Interviewer: Which surface of the target, a hemerythrin-like domain-containing protein from Desulfovibrio sp., does this 93-residue minibinder cover?

The target sequence is: MPVSWTEDLSVNNTTLNAQHKKLLNMLNELETAILLNQGDVRYHEIITKMSNYAKEHFQTEEALLTEHAFPDVEEHISEHDEFVANLMILMFEPEAEDNTPENVLAFLKEWLVNHIMGTDKQYAAYLSERGAG

The starting binder is: MRSFLEILLEILKKLLEELEKNRNNPASYDEIFDEFKALVKEAASHNDSDEDDIVYLKSMLDYLKGMDVDQAIRVIEFRIKILKKRLKKKEKQ

Backbone model:
């Protein structure tokens, strides 16, 4: 099922919300490619594009949290780094047994939504109070 | 006789060691990655390795090089942990 942006996903920051929306759109692009059987080249193109964008997004988010001295920034960074390590498996170890396109899509959807709704929400009020919204 | 995953683990362990040793010397960062890309290229010439494996290893090194050294170290540590679990799983099969 496609993942749609809802205001429940908002972290009250225009830039970060736009980046989260772009990541969700890339997940929907990946789902379309799988459902329409668009082939391994297209699938890996989308995975690579999303993985590069996620790295840039995390760097932006981490810089903002660090700038404003968010208390749990180190825990936030650790969650990002572990996800990046898993993205590297998807990009550079394509023959892993557990990495069917359907399983990969499910993993990415679950991680991204849970991360935004749980971990990212922790900083939303903090940054808004400091004018970083 | 070494699997791709075993070669990858060895490369990551050596890369981690070099990055940690040079953590406070940012001038060495690009040189370390260039050295490891050359090692991957040399290994291909000696082992008749799959060309796709060489491309994946080089692309992985470029992806890591795009991080600051502290992030690269942390991400490599996660990768090694995950890879060791996968190798143990394969040993039971």
């Amino acid at each position: 099922m496609p993942v749609s942006w809802t205001e429940d996903l908002s972290v009250n920051n225009t830039t970060l919300n736009a980046q989260h929306k772009k990541l969700l759109n890339m997940l929907n692009e990946l789902e379309t490619a799988i459902l329409l059987n668009q082939g391994d080249v297209r699938y890996h193109e989308i995975i690579t594009k999303m993985s590069n964008y996620a790295k840039e997004h995390f760097q932006t988010e981490e810089a903002l949290l660090t700038e404003h001295a968010f208390p749990d920034v180190e825990e936030h960074i650790s969650e990002h780094d572990e996800f990046v390590a898993n993205l590297m498996i998807l990009m550079f170890e394509p023959e892993a047994e557990d990495n069917t396109p359907e399983n990969v899509l499910a993993f990415l959807k679950e991680w991204l939504v849970n991360h935004i709704m749980g971990t990212d929400k922790q900083y939303a009020a903090y940054l808004s109070e400091r004018g970083a919204g | 006789m070494r699997s791709f995953l075993e070669i990858l683990l060895e490369i990551l362990k050596k890369l981690l060691e070099e990055l940690e040793k040079n953590r406070n010397n940012p001038a060495s960062y690009d040189e370390i990655f260039d050295e490891f890309k050359a090692l991957v290229k040399e290994a291909a010439s000696h082992n008749d390795s799959d060309e796709d494996d060489i491309v994946y290893l080089k692309s992985m090194l470029d992806y890591l090089k795009g991080m600051d050294v502290d992030q690269a170290i942390r991400v490599i540590e996660f990768r090694i942990k995950i890879l060791k679990k996968r190798l143990k799983k394969k040993e039971k099969q």

Designer: The binder's third and fourth helices cover a target helix carrying Asp81, Glu82, Ala85, Met88 and Ile89, the following loop with Phe92, Glu93 and Pro94, and a neighbouring patch around Lys55. All structures here, and all verdicts on binding, are computed rather than measured.

Interviewer: Consider Q71K/R74V. Does it raise, lower or preserve binding?

Designer: It lowers predicted binding sharply. In helix 4, binder Gln71 only grazes target Gln59 and Asp81, but binder Arg74 forms a salt bridge with that aspartate. Valine cannot pair with a charge, which may explain the loss, though this candidate has no reliable placement and neither mutation is isolated. The start remains the working design.

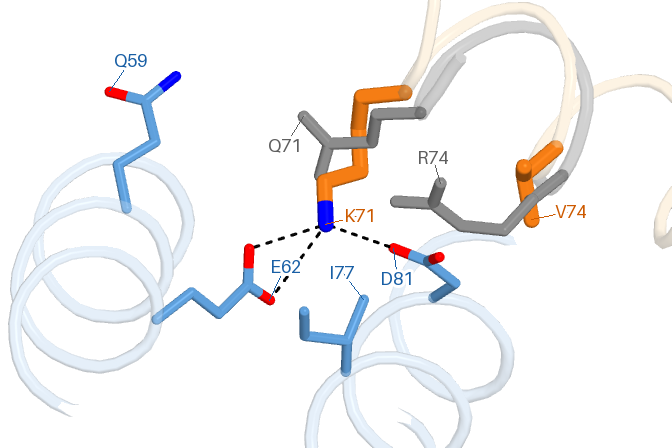
Q71K/R74V near target Gln59, Glu62, Ile77 and Asp81, with old side chains gray, new ones orange and target residues blue. In every panel, a dashed line is a polar contact in that particular model; only those that persist from model to model count as bonds in the text.

Interviewer: Does M60S/I82V make the binder bind better?

Designer: No, it is predicted to bind far worse. Binder Met60, in helix 3, lies against target Met88 and Phe92, while serine reaches only Phe92. Binder position 82 touches target Ile89 with either side chain. Lost hydrophobic cover over Met88 is a plausible cause, but both mutations may contribute.

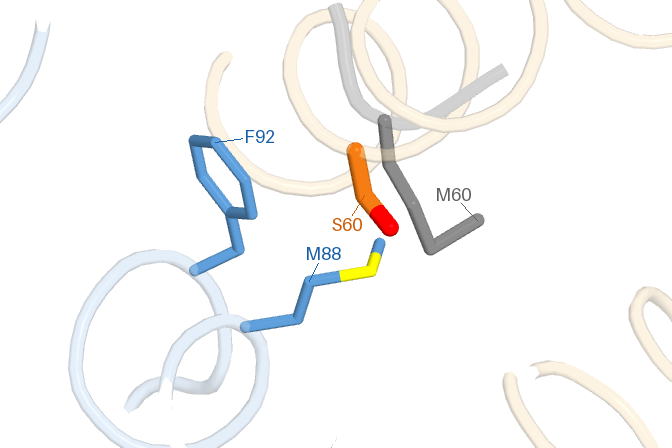
M60S beside target Met88 and Phe92.

Interviewer: Tell me whether M1S/F4Y affects binding.

Designer: It seems to: modelled binding improves. Binder position 1 makes no lasting contact before or after. In helix 1, binder Phe4 only brushes target Phe92 and Glu93, whereas tyrosine hydrogen-bonds to the Phe92 backbone. The added hydroxyl could explain the gain, though this pair does not isolate it. Both mutations enter the working design.

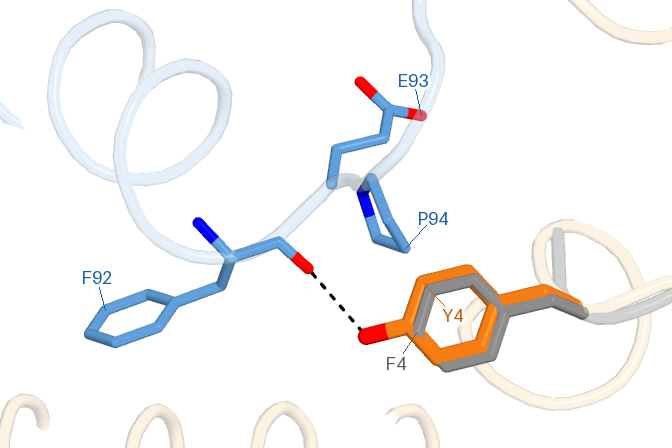
F4Y beside target Phe92, Glu93 and Pro94.

Interviewer: After L64E/R86M, does the binder attach better than before?

Designer: No, it is expected to attach far less well, and no dependable complex emerges. Binder Leu64 rests on target Met88, and binder Arg86 pairs with target Glu93. The mutations put a charge beside a hydrophobic side chain and remove a salt bridge, and either could be costly.

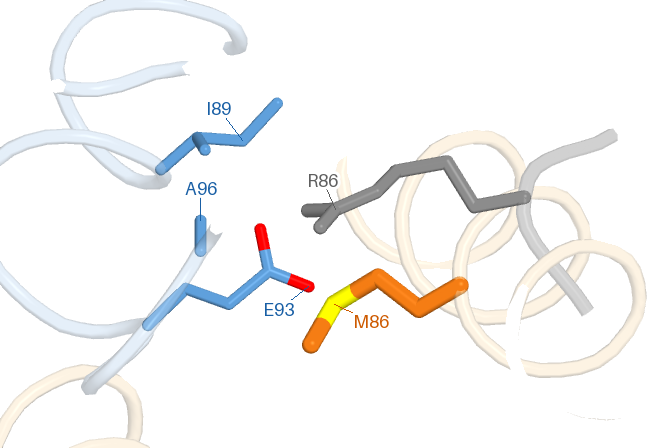
R86M, laid onto the earlier design's pose, near target Ile89, Glu93 and Ala96.

Interviewer: Is the F78V variant a weaker or stronger partner?

Designer: Neither, by prediction. Binder Phe78, in helix 4, lies against target Asp81 and Glu82. Valine touches Glu82 and Ala85 instead, while binder Val75 loses its contact with that alanine. The aromatic ring appears dispensable, but with no gain the working design keeps it.

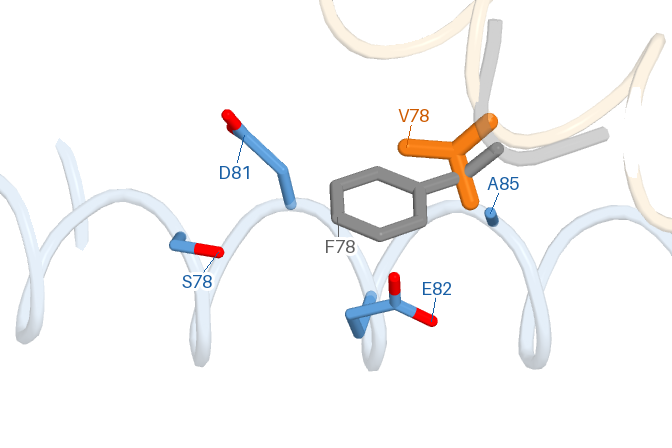
F78V among target Ser78, Asp81, Glu82 and Ala85.

Interviewer: Is the M60Q/R79F version a better binder than the working design?

Designer: No, it is computed to be a far poorer one. Glutamine at binder position 60 keeps target Met88 but loses Phe92. Binder Arg79 touches target Ala85, Met88 and Ile89, and phenylalanine trades Ala85 for Phe92. The binder shifts, and its Tyr56 and Ser59 lose their hold on the target loop. The new ring may be competing with them for Phe92.

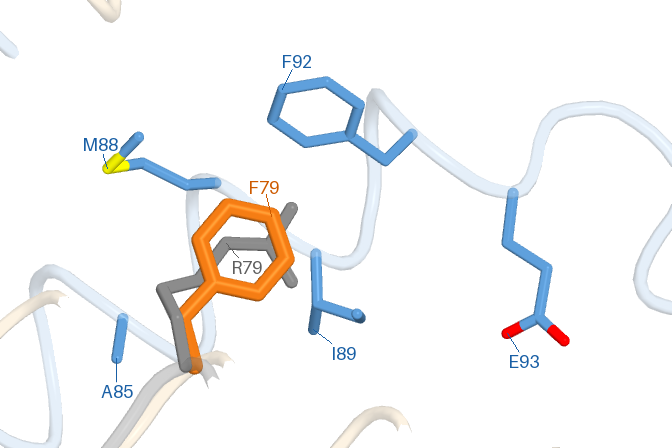
R79F among target Ala85, Met88, Ile89 and Phe92.

Interviewer: Consider Y4W/M60L. Does binding rise, fall or hold?

Designer: It falls steeply in the prediction. Tryptophan loses the hydrogen bond to target Phe92 and merely skims Glu95. Leucine keeps target Met88 but not Phe92, and binder Tyr63 and Met67 lose contacts around target Lys55. Both mutations look conservative, yet each gives up a link to Phe92, so shape and reach probably matter.

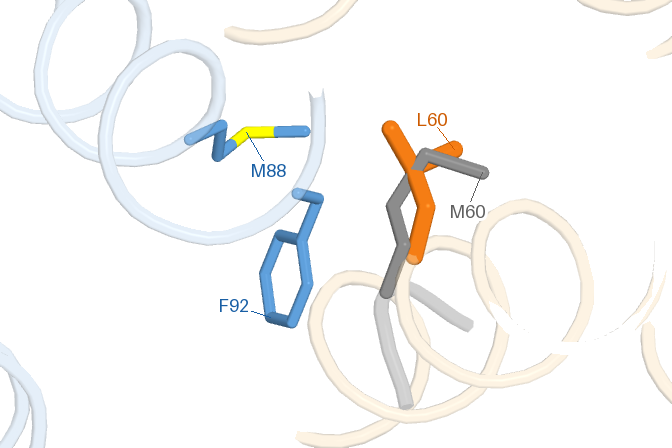
M60L beside target Met88 and Phe92.

Interviewer: Does L5Y/Y63E improve binding?

Designer: No, predicted binding is much worse. Binder position 5 touches target Glu93 either way. Binder Tyr63, in helix 3, hydrogen-bonds to the backbone of target Ser51 and spreads across Asn52, Lys55, Val84, Met88, Met91 and Phe92. Glutamate keeps Met88 and Phe92 and forms a salt bridge with Lys55. The narrower packing or the added bulk at position 5 could be responsible.

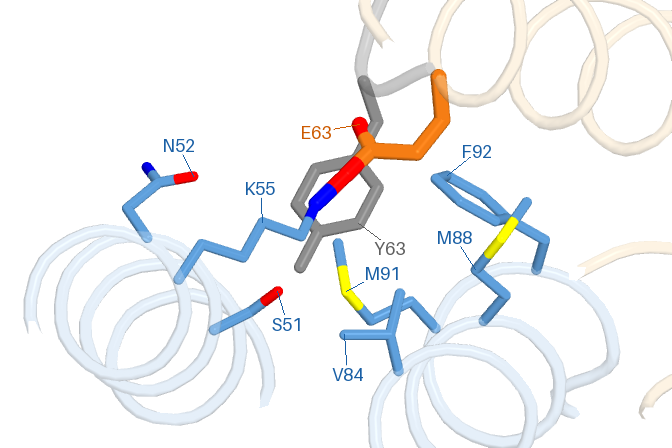
Y63E among target Ser51, Lys55, Met88 and Phe92.

Interviewer: Tell me whether M60F/Y63M changes how the binder binds.

Designer: It seems to: computed binding weakens greatly, leaving no trustworthy placement. Binder Met60 and Tyr63 both cover target Met88 and Phe92. A rigid ring may not fit where flexible methionine does, and methionine at position 63 lacks tyrosine's hydrogen-bonding hydroxyl.

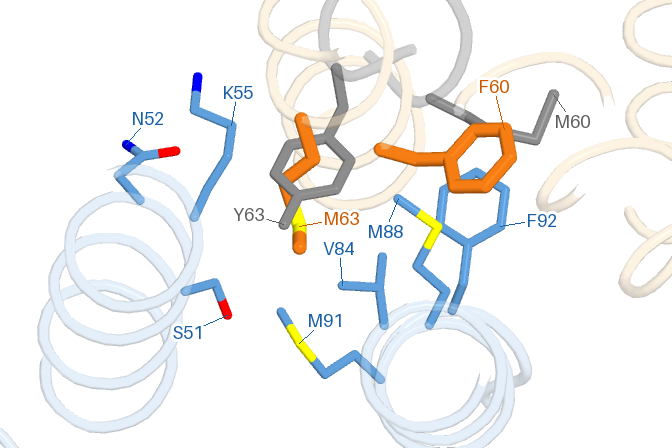
M60F/Y63M near target Ser51, Lys55, Met88 and Phe92.

Interviewer: Does the binder attach better after V75P/R79E?

Designer: No, it attaches far less well in the model, which finds no convincing arrangement. Binder Val75 sits on target Asp81, Val84 and Ala85, and binder Arg79 on target Ala85, Met88 and Ile89. Proline may distort helix 4, and glutamate brings negative charge toward an already acidic surface.

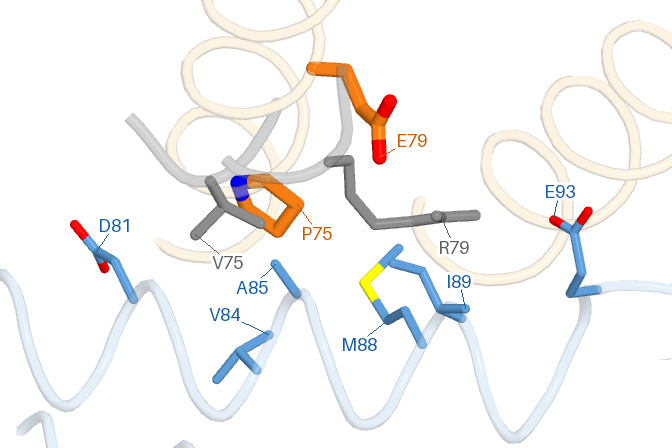
V75P/R79E along target Asp81, Val84, Ala85, Met88 and Ile89.

Interviewer: Is the R79Q variant a weaker or stronger partner?

Designer: Stronger, the prediction suggests. Glutamine keeps target Ala85 and Ile89 while releasing Met88. Binder Met60 now reaches Ile89 too, and binder Tyr4 and Tyr56 gain target Glu93, although binder Tyr63 loses contacts around target Asn52 and Lys55. A smaller, neutral side chain may let its neighbours settle closer. The working design takes R79Q.

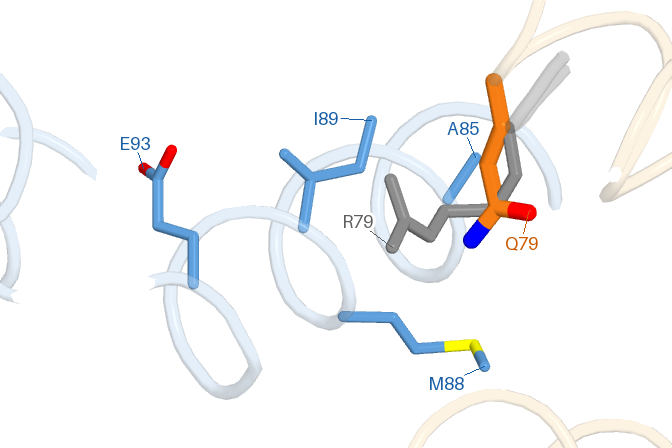
R79Q among target Ala85, Met88, Ile89 and Glu93.

Interviewer: Is the Y4F version a better binder than this working design?

Designer: No, it is predicted to be much poorer. Phenylalanine still lies against target Glu93 and Pro94 but cannot hydrogen-bond to the Phe92 backbone. Only the hydroxyl is removed, so this is good evidence that the bond matters, even though some other contacts also rearrange.

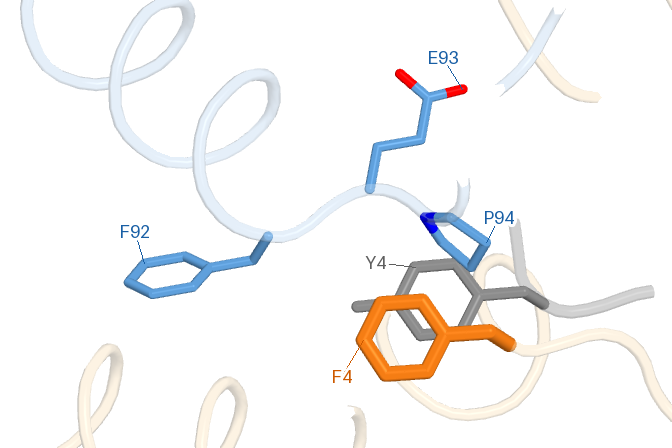
Y4F beside target Phe92, Glu93 and Pro94.

Interviewer: Consider Y56F. Does it raise, lower or preserve binding?

Designer: It preserves modelled binding. At this helix 3 position, either ring rests on target Phe92, Glu93 and Pro94. Here the hydroxyl has no hydrogen bond to the target to lose, which probably explains the tolerance. The working design keeps Tyr56.

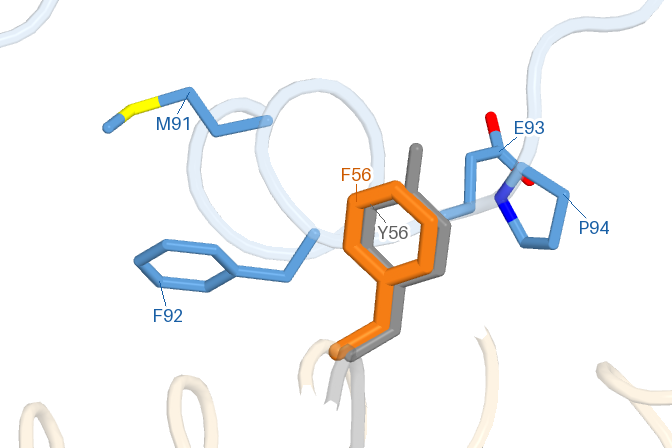
Y56F beside target Met91, Phe92, Glu93 and Pro94.

Interviewer: Does L5S/Y63E make it bind better?

Designer: Yes, predicted binding goes up, and both mutations are carried forward. Binder Leu5 hardly reaches target Glu93, and serine makes no stable contact. Binder Glu63 trades tyrosine's hydrogen bond to target Ser51 for a salt bridge with Lys55, keeping Met88 and Phe92. Compared with L5Y/Y63E, position 5 is smaller, and Tyr63 has less packing to lose after R79Q. Either difference could explain the reversal.

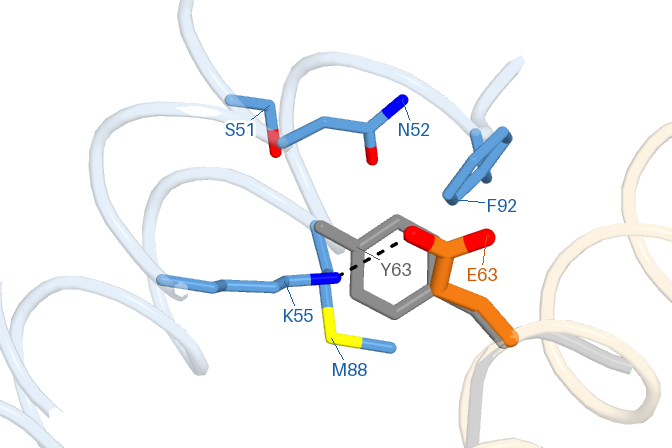
Y63E near target Ser51, Asn52, Lys55, Met88 and Phe92.

Interviewer: Tell me whether F78D/R86N affects binding.

Designer: It seems to: computed binding weakens severely. Binder Phe78 covers target Ser78, Asp81 and Glu82, while aspartate keeps only Glu82, hydrogen-bonding to its backbone. Asparagine at binder position 86 gives up the salt bridge with target Glu93. Both mutations make the binder more negative opposite acidic residues, which plausibly outweighs the new bond.

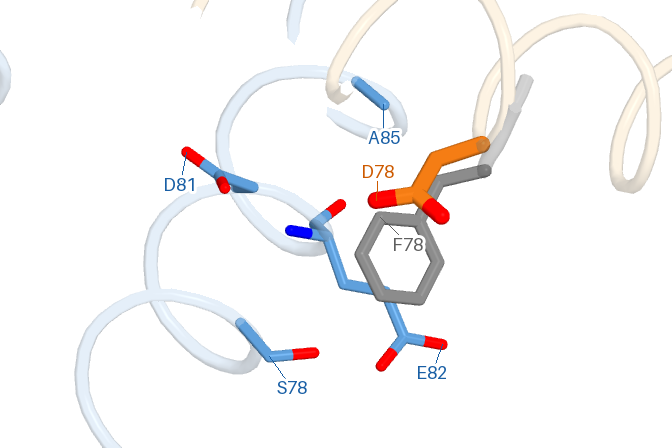
F78D among target Ser78, Asp81, Glu82 and Ala85.

Interviewer: With Y56T/M67E, does the binder attach better than before?

Designer: No, it is expected to attach much less well, and its position becomes uncertain. Threonine may be too short to replace binder Tyr56 across target Phe92, Glu93 and Pro94. Binder Met67, in a loop, now rests on target Met88, where a charge probably fits poorly. Their effects cannot be separated.

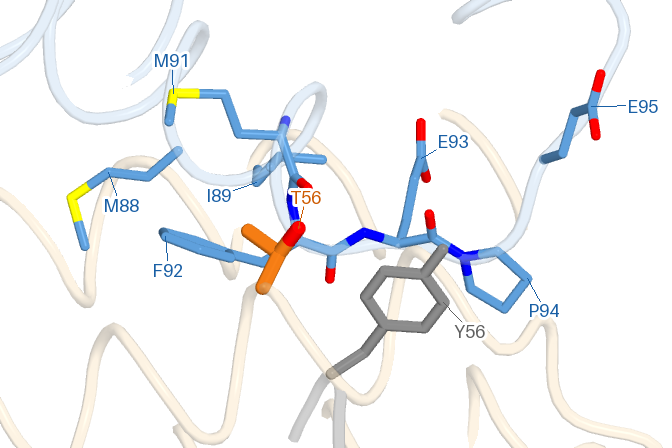
Y56T, laid onto the earlier design's pose, near target Phe92, Glu93 and Pro94.

Interviewer: Is the Y56R variant a weaker or stronger partner?

Designer: Apparently neither, as modelled. Arginine keeps tyrosine's contacts with target Phe92, Glu93 and Pro94 and adds a hydrogen bond to the Phe92 backbone. Its long chain seems able to stand in for a ring, but the contacts do not explain why the extra bond brings no gain. The binder keeps Tyr56.

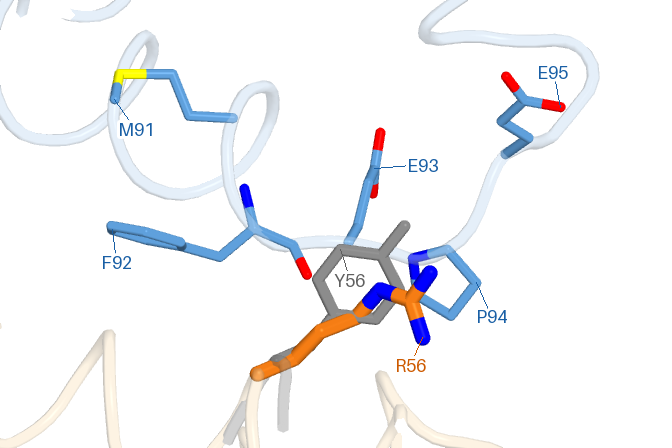
Y56R beside target Phe92, Glu93, Pro94 and Glu95.

Interviewer: Is the Y4I candidate a better binder than the working design?

Designer: No, it is a poorer one by prediction. Isoleucine touches target Phe92 and Glu93 but loses Pro94 and the backbone hydrogen bond. Binder Ser5 gains a hydrogen bond to target Glu93, which may partly compensate.

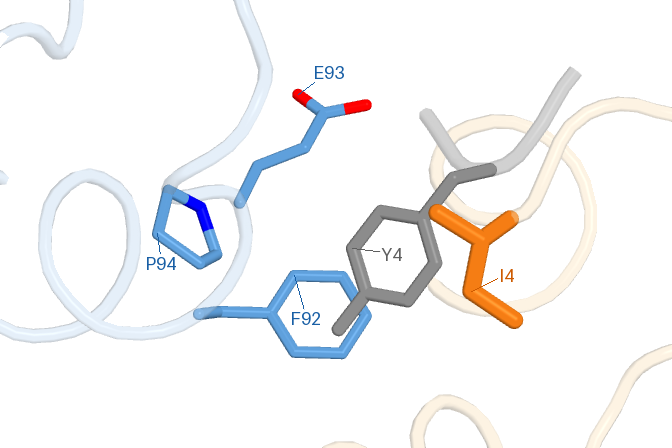
Y4I beside target Phe92, Glu93 and Pro94.

Interviewer: Consider M67D. Does binding rise, fall or hold?

Designer: Predicted binding falls a long way, with no reliable bound arrangement. Binder Met67 offers target Met88 a long hydrophobic side chain, whereas aspartate is short and costly to strip of water. This single mutation suggests that an acid is unwelcome there.

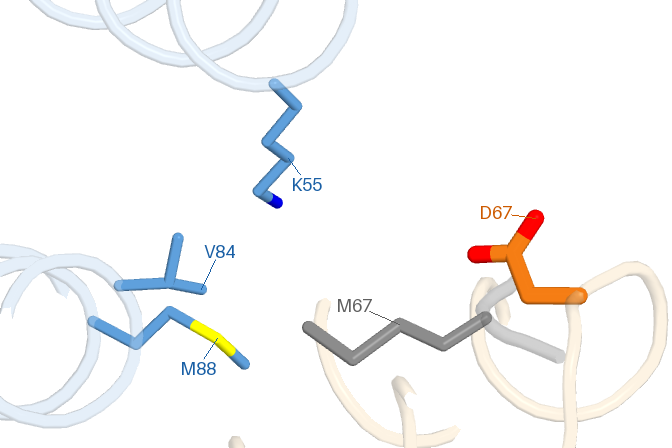
M67D, laid onto the earlier design's pose, near target Lys55, Val84 and Met88.

Interviewer: Which design comes out best overall?

Designer: The one carrying M1S/F4Y/L5S/Y63E/R79Q. It is predicted to bind far better than the start, with a confidently modelled interface.

Its sequence is: SRSYSEILLEILKKLLEELEKNRNNPASYDEIFDEFKALVKEAASHNDSDEDDIVYLKSMLDELKGMDVDQAIRVIEFQIKILKKRLKKKEKQ

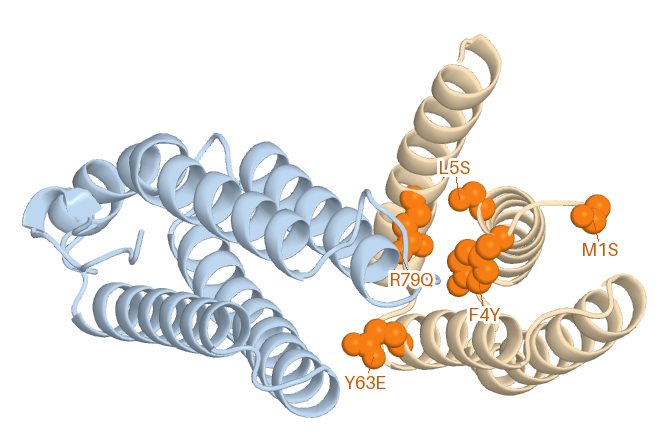
The whole final complex, with the target pale blue, the binder pale orange and side chains that differ from the start as orange spheres.

Interviewer: What does this target want from a binder?

Designer: The predictions favor hydrophobic cover over target Met88, Ile89 and Phe92, supplied by binder Met60, Leu64, Met67, Ile82 and Leu83, with neutral Gln79 alongside. At the target loop they favor tyrosine at binder position 4, bonded to the backbone of target Phe92, and a large side chain at binder position 56, where tyrosine, phenylalanine and arginine all serve. Binder position 78 accepts phenylalanine or valine.

Around that centre, the favored design pairs opposite charges: binder Arg74 with target Asp81, binder Arg86 with target Glu93, and binder Glu63 with target Lys55. That glutamate is favored only in the candidate that also has Ser5 and Gln79.

The predictions argue most directly against losing the binder's Tyr4 hydroxyl or placing aspartate at position 67. With less certainty, because the evidence comes from paired mutations, they also discourage replacing its Met60, removing its arginine salt bridges, putting proline in helix 4, or adding acids at positions 64, 78 and 79.